Engineer: The target is a thioredoxin domain-containing protein from Macrostomum lignano: MIEELTNKNFRSVIGQPNRSVLVKYYHPKCAACRPAGQAFRDSAQAFSGRRDQLAFCAMDVSANACPAGIYVPGTPYIQLYIRGDTRRRTYLGELDSNEINRFIEAELGLTTSDSAAANLVANAGVNAVANAAAPST

The starting binder is a nanobody, numbered sequentially along its chain: QVQLQESGGGLVQAGGSLRLSCKASGITVSTYVMTWYRQAPGKERELVALITPRGKTYTVDSVKGRFTISRDNVQNTVYLEMNNLKPEDTAVYYCNAQKWGSWVQYWGQGTQVTVSS

Analyst: Every structure and outcome here is predicted, and nothing is measured.

Engineer: The binder's CDR2 residue Leu50 rests against target Ala31, Ala32 and Pro35. What does p.Leu50Val do?

Analyst: It is expected to reduce affinity greatly. No reliable binding mode emerges, perhaps because the shorter valine cannot reach this nonpolar helical patch.

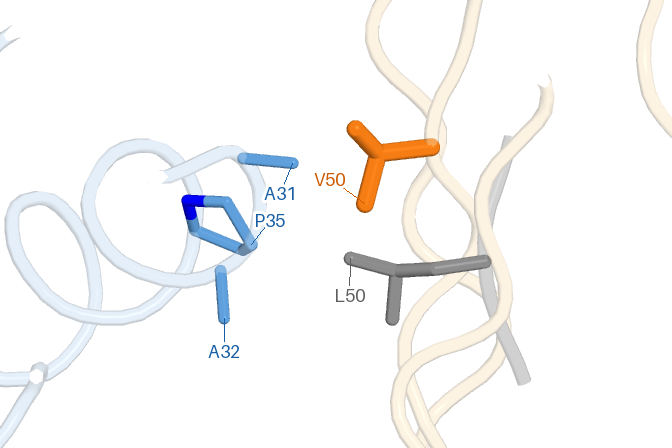
The replacement p.Leu50Val, old side chain gray and new orange, with target Ala31, Ala32 and Pro35 in blue. In every panel, a dashed line is a polar contact in that particular model; only those that persist from model to model count as bonds in the text.

Engineer: What about p.Arg54Asn with p.Lys56Ile? In CDR2, Arg54 forms salt bridges with target Glu94 and Glu99, while Lys56 pairs with target Asp96 and hydrogen-bonds to the Leu95 backbone.

Analyst: Predicted affinity hardly moves, so the incumbent stays. Both new residues only graze the target. Gains elsewhere, including a backbone hydrogen bond from binder Gly101 to target Pro76, may offset the lost bridges.

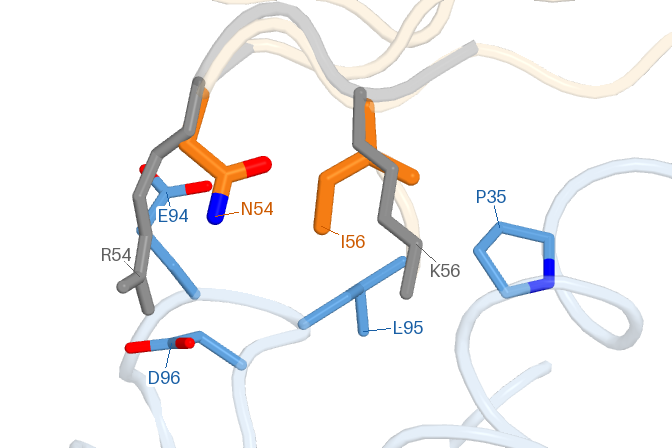
The replacements p.Arg54Asn and p.Lys56Ile near target Pro35, Glu94, Leu95 and Asp96, with the old binder laid onto the new pose.

Engineer: Suppose p.Arg54Asn comes with p.Gly101Tyr, in CDR3, where glycine skims the target loop from Pro73 to Pro76.

Analyst: The calculation has no real preference, and neither is kept. Asn54 touches target Glu94, while Tyr101 lies against target Pro76, Tyr77 and Leu92 and hydrogen-bonds to the Tyr91 and Gly93 backbones. These extra contacts bring the pair no net benefit.

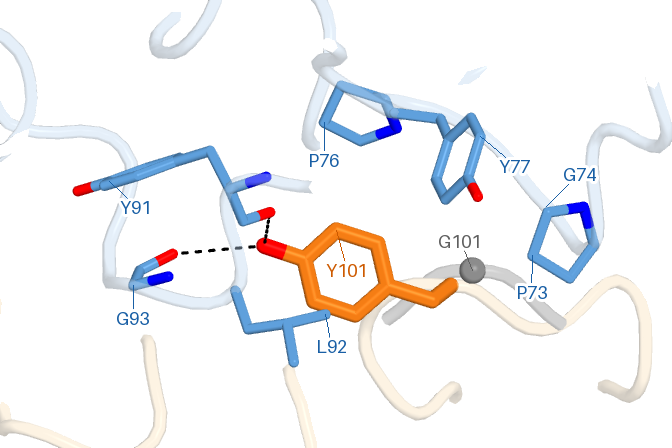
The replacement p.Gly101Tyr with target Pro76, Tyr77, Tyr91, Leu92 and Gly93.

Engineer: And p.Gly101Asp alone, beside that same loop?

Analyst: Expected affinity is about the same, so glycine stays. Aspartate merely brushes target Pro73 and probably offers little to this largely nonpolar surface.

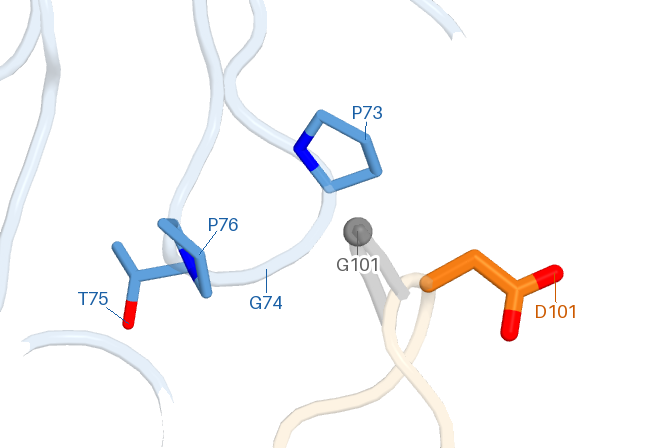
The replacement p.Gly101Asp beside target Pro73, Gly74, Thr75 and Pro76.

Engineer: Trp100, in CDR3, leans on target Pro76 and Leu95. How does p.Trp100Val fare?

Analyst: This candidate is a far better predicted binder and becomes the incumbent. Valine keeps the Pro76 contact, and binder Lys56 now settles against target Glu94 and Leu95. Removing the bulky ring may let neighboring loops sit more comfortably.

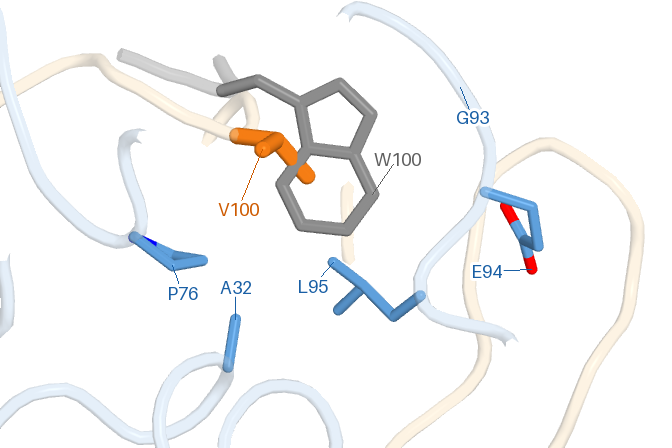
The replacement p.Trp100Val with target Ala32, Pro76, Glu94 and Leu95.

Engineer: With Val100 in place, what about p.Tyr58Thr? That CDR2 ring lies against target Arg34 and Pro35.

Analyst: It is neither favored nor disfavored by the calculation, and is not retained. Threonine touches only Arg34, which suggests the ring is dispensable.

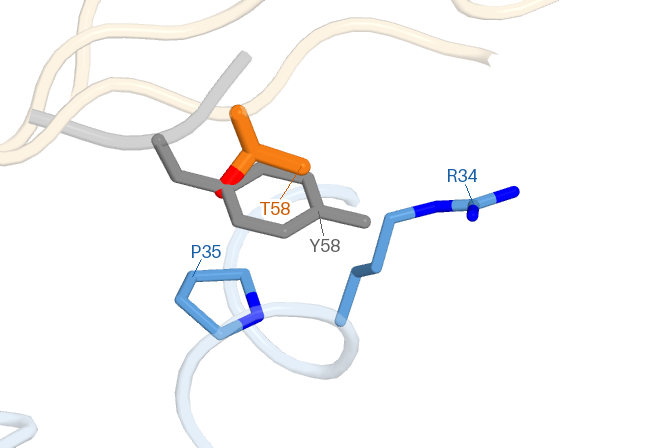
The replacement p.Tyr58Thr beside target Arg34 and Pro35.

Engineer: Binder Arg54 currently touches target Glu94 and forms a salt bridge with Glu99. What happens with p.Arg54Asp?

Analyst: Modelled affinity is essentially unchanged, and arginine stays. Aspartate loses the bridge and puts a negative charge near Glu94, so charge pairing here seems to matter little, possibly because water screens it.

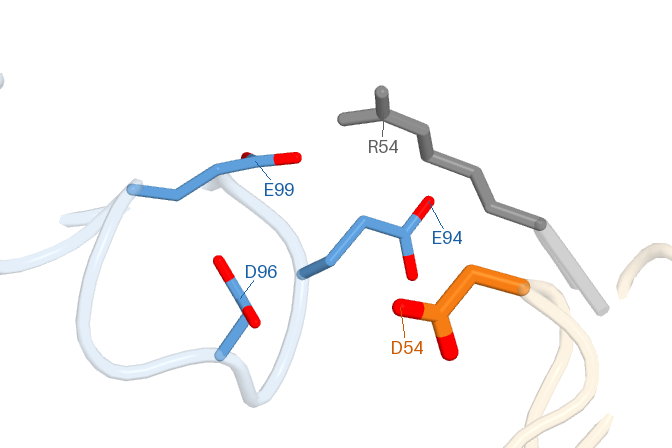
The replacement p.Arg54Asp near target Glu94, Asp96 and Glu99.

Engineer: Consider p.Lys56Asn with p.Trp103Asn. Lys56 contacts target Glu94 through Asp96. Trp103, in CDR3, nestles against target Val61, Pro73, Gly74 and Thr75, hydrogen-bonding to the Val72 and Pro73 backbones.

Analyst: The calculation strongly disfavors the pair. Both asparagines make only glancing contact. Losing tryptophan's broad surface is the likelier cause, since an earlier candidate tolerates losing Lys56, but the effects are not separated.

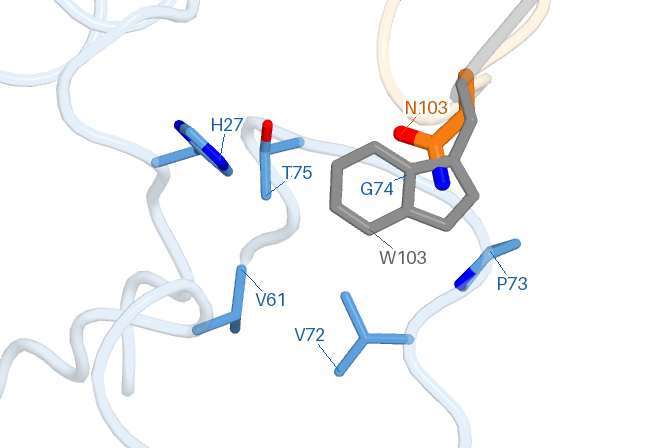
The replacement p.Trp103Asn with target Val61 and Val72 through Thr75.

Engineer: What of p.Thr35Ile with p.Thr52Asn? Thr35, in CDR1, just reaches target Ala31, and Thr52, in CDR2, touches and hydrogen-bonds to target Glu94.

Analyst: Together they make a much poorer predicted binder. Ile35 sits against Ala31 and Asn52 keeps a hydrogen bond to Glu94, but binder Lys56 loses its contacts with target Glu94 and Leu95. Either larger side chain might be displacing CDR2.

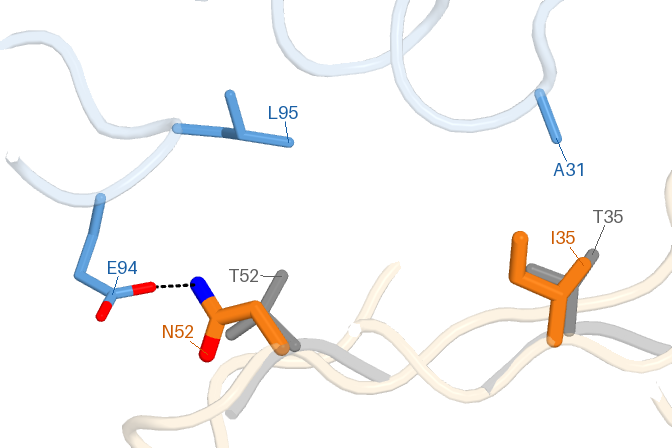
The replacements p.Thr35Ile and p.Thr52Asn near target Ala31, Glu94 and Leu95.

Engineer: And p.Thr52Asn with p.Trp103Gln, changing the residues that meet target Glu94 and the Pro73 loop?

Analyst: They are expected to reduce affinity sharply, and the binder cannot be placed with confidence. Glutamine probably cannot match tryptophan's packing, though Asn52 also appears in the previous candidate and could be responsible.

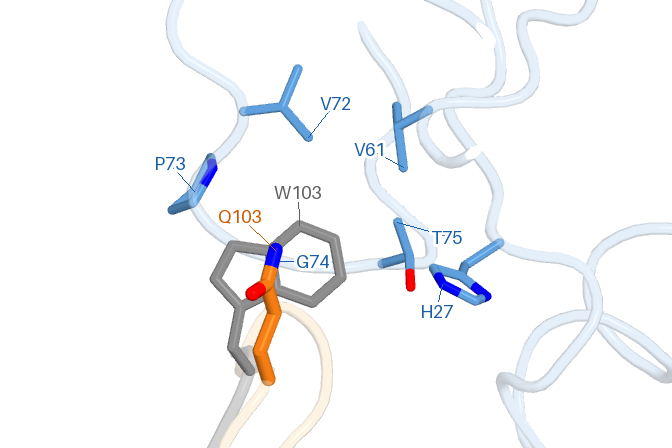
The replacement p.Trp103Gln with target His27, Val61 and Val72 through Thr75.

Engineer: The incumbent's Gly101 shares a backbone hydrogen bond with target Gly74. What does p.Gly101Phe do?

Analyst: It is expected to enhance affinity and is carried forward. The ring meets target Pro73, Tyr77 and Leu92, plausibly burying nonpolar surface. The earlier tyrosine candidate shows no such gain, but it also carries Trp100 and Asn54.

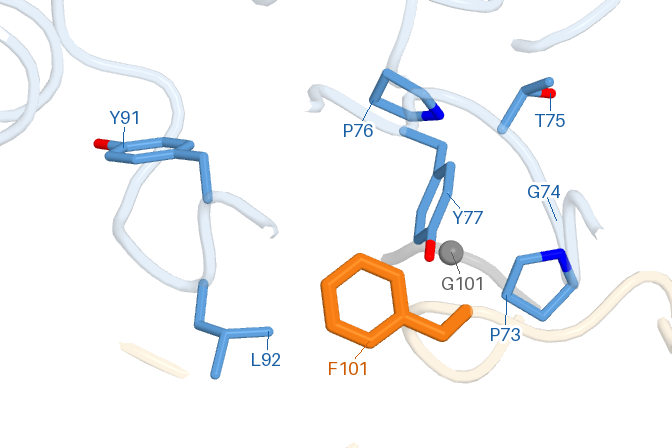
The replacement p.Gly101Phe with target Pro73, Gly74, Tyr77 and Leu92.

Engineer: How about p.Tyr58Phe with p.Phe101Leu? Tyr58 touches target Arg34 and Pro35, and Phe101 covers the patch just described.

Analyst: The calculation favors this candidate, making it the incumbent. Phe58 keeps both partners, while Leu101 holds target Pro73 and Tyr77 but releases Leu92. Leucine may fit more easily, although this pair alone cannot assign the credit.

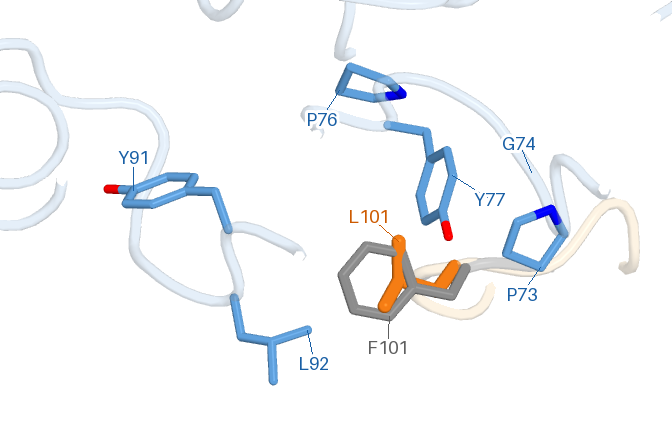
The replacement p.Phe101Leu beside target Pro73, Tyr77 and Leu92.

Engineer: From Leu101, against target Pro73 and Tyr77, where does p.Leu101Trp lead?

Analyst: To a poorer predicted binder. Tryptophan keeps both contacts and reaches target Leu92, but its bulk may be harder to accommodate.

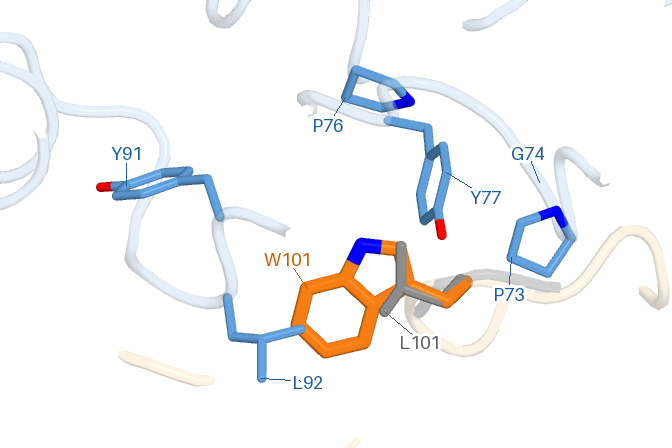
The replacement p.Leu101Trp beside target Pro73, Tyr77 and Leu92.

Engineer: And p.Leu101Val, facing the same patch?

Analyst: That is heavily disfavored by the calculation, so leucine stays. Valine still touches target Pro73 and Tyr77, so the contacts do not explain the drop. Branching close to the backbone might strain the loop.

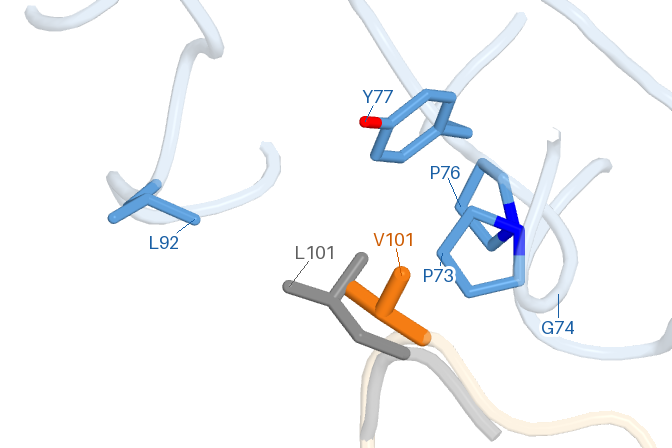
The replacement p.Leu101Val near target Pro73, Pro76 and Tyr77.

Engineer: Ser102, in CDR3, lightly brushes target Pro73 and Gly74. What about p.Ser102Tyr?

Analyst: It is expected to reduce affinity substantially. Tyrosine makes the same faint contacts, which leaves the cause unclear. A large residue may disturb the loop between binder Leu101 and Trp103.

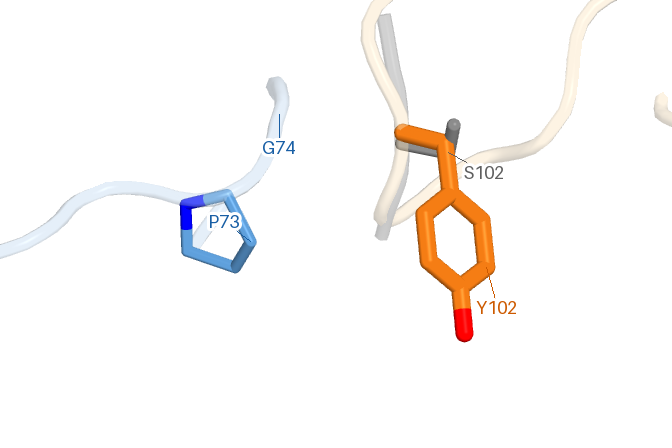
The replacement p.Ser102Tyr beside target Pro73 and Gly74.

Engineer: Suppose p.Ser102Trp, at that spot, joins p.Gln98Asn, at a CDR3 position with no consistent target contact.

Analyst: The result is a far poorer predicted binder, with no dependable binding geometry. That fits a limit on size at position 102, though Asn98 may contribute.

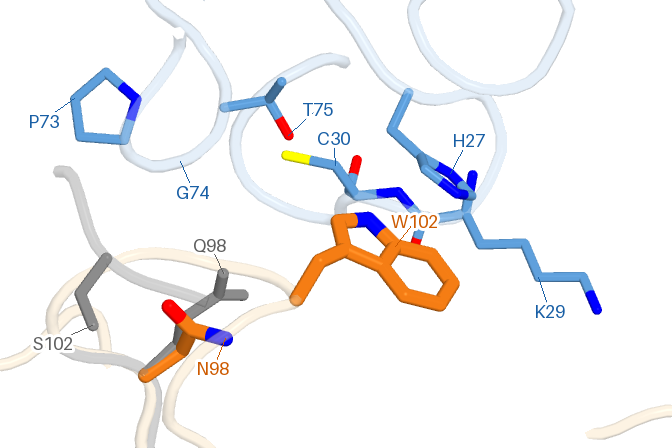
The replacements p.Ser102Trp and p.Gln98Asn near target His27, Lys29, Pro73 and Gly74, with the variant laid onto the earlier design's pose.

Engineer: Binder Phe58 rests on target Arg34 and Pro35. What does p.Phe58Tyr do?

Analyst: Predicted affinity stays about level, and phenylalanine remains. Tyrosine touches the same residues, so its hydroxyl appears unimportant. This points to Leu101 as the source of the earlier paired gain.

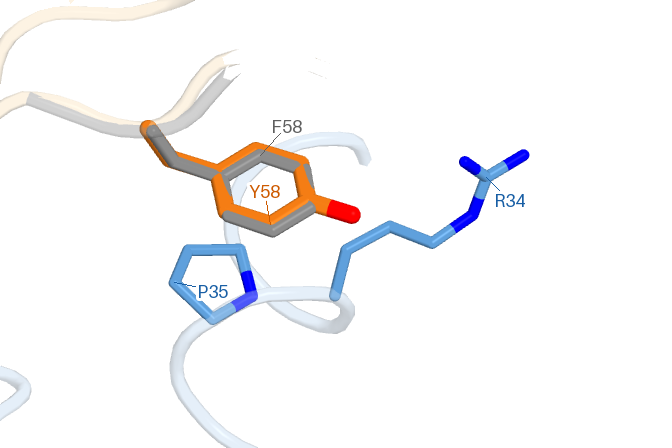
The replacement p.Phe58Tyr beside target Arg34 and Pro35.

Engineer: Which design comes out best overall?

Analyst: The one carrying p.Tyr58Phe, p.Trp100Val and p.Gly101Leu. It is a far better predicted binder than the starting nanobody, with a confidently modelled interface. Its sequence is: QVQLQESGGGLVQAGGSLRLSCKASGITVSTYVMTWYRQAPGKERELVALITPRGKTFTVDSVKGRFTISRDNVQNTVYLEMNNLKPEDTAVYYCNAQKVLSWVQYWGQGTQVTVSS

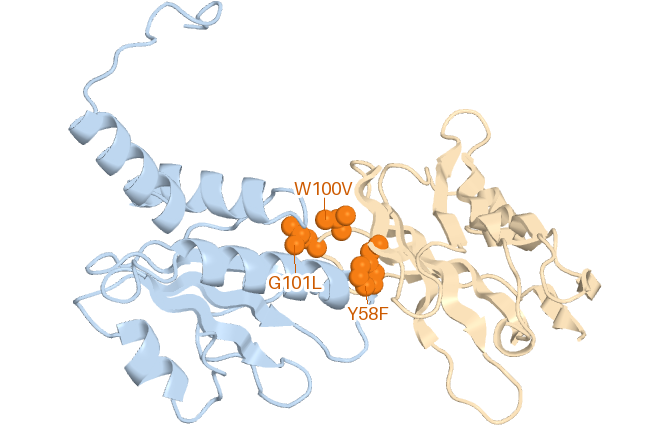
The whole final complex, target pale blue and binder pale orange, with side chains that differ from the start as orange spheres.

Engineer: What does this target want from a binder?

Analyst: The predictions favor well-sized nonpolar side chains on two surfaces. Binder Leu47, Leu50 and Phe58 cover the target helix at Ala31, Arg34 and Pro35, with leucine much preferred to valine at 50, while 58 also accepts tyrosine or threonine. At the target's Pro73 loop, binder Trp103 supplies broad packing and hydrogen bonds to the backbone, and Leu101 reaches target Tyr77. Beside them, position 100 does much better with valine than tryptophan.

Binder Thr52 hydrogen-bonds to target Glu94 and seems worth keeping, whereas the charges at binder 54 and 56 appear negotiable. The predictions argue against valine or tryptophan in place of Leu101, and against large aromatics at 102. Asparagine at 52 and polar amides at 103 also look risky, though that evidence comes only from paired replacements.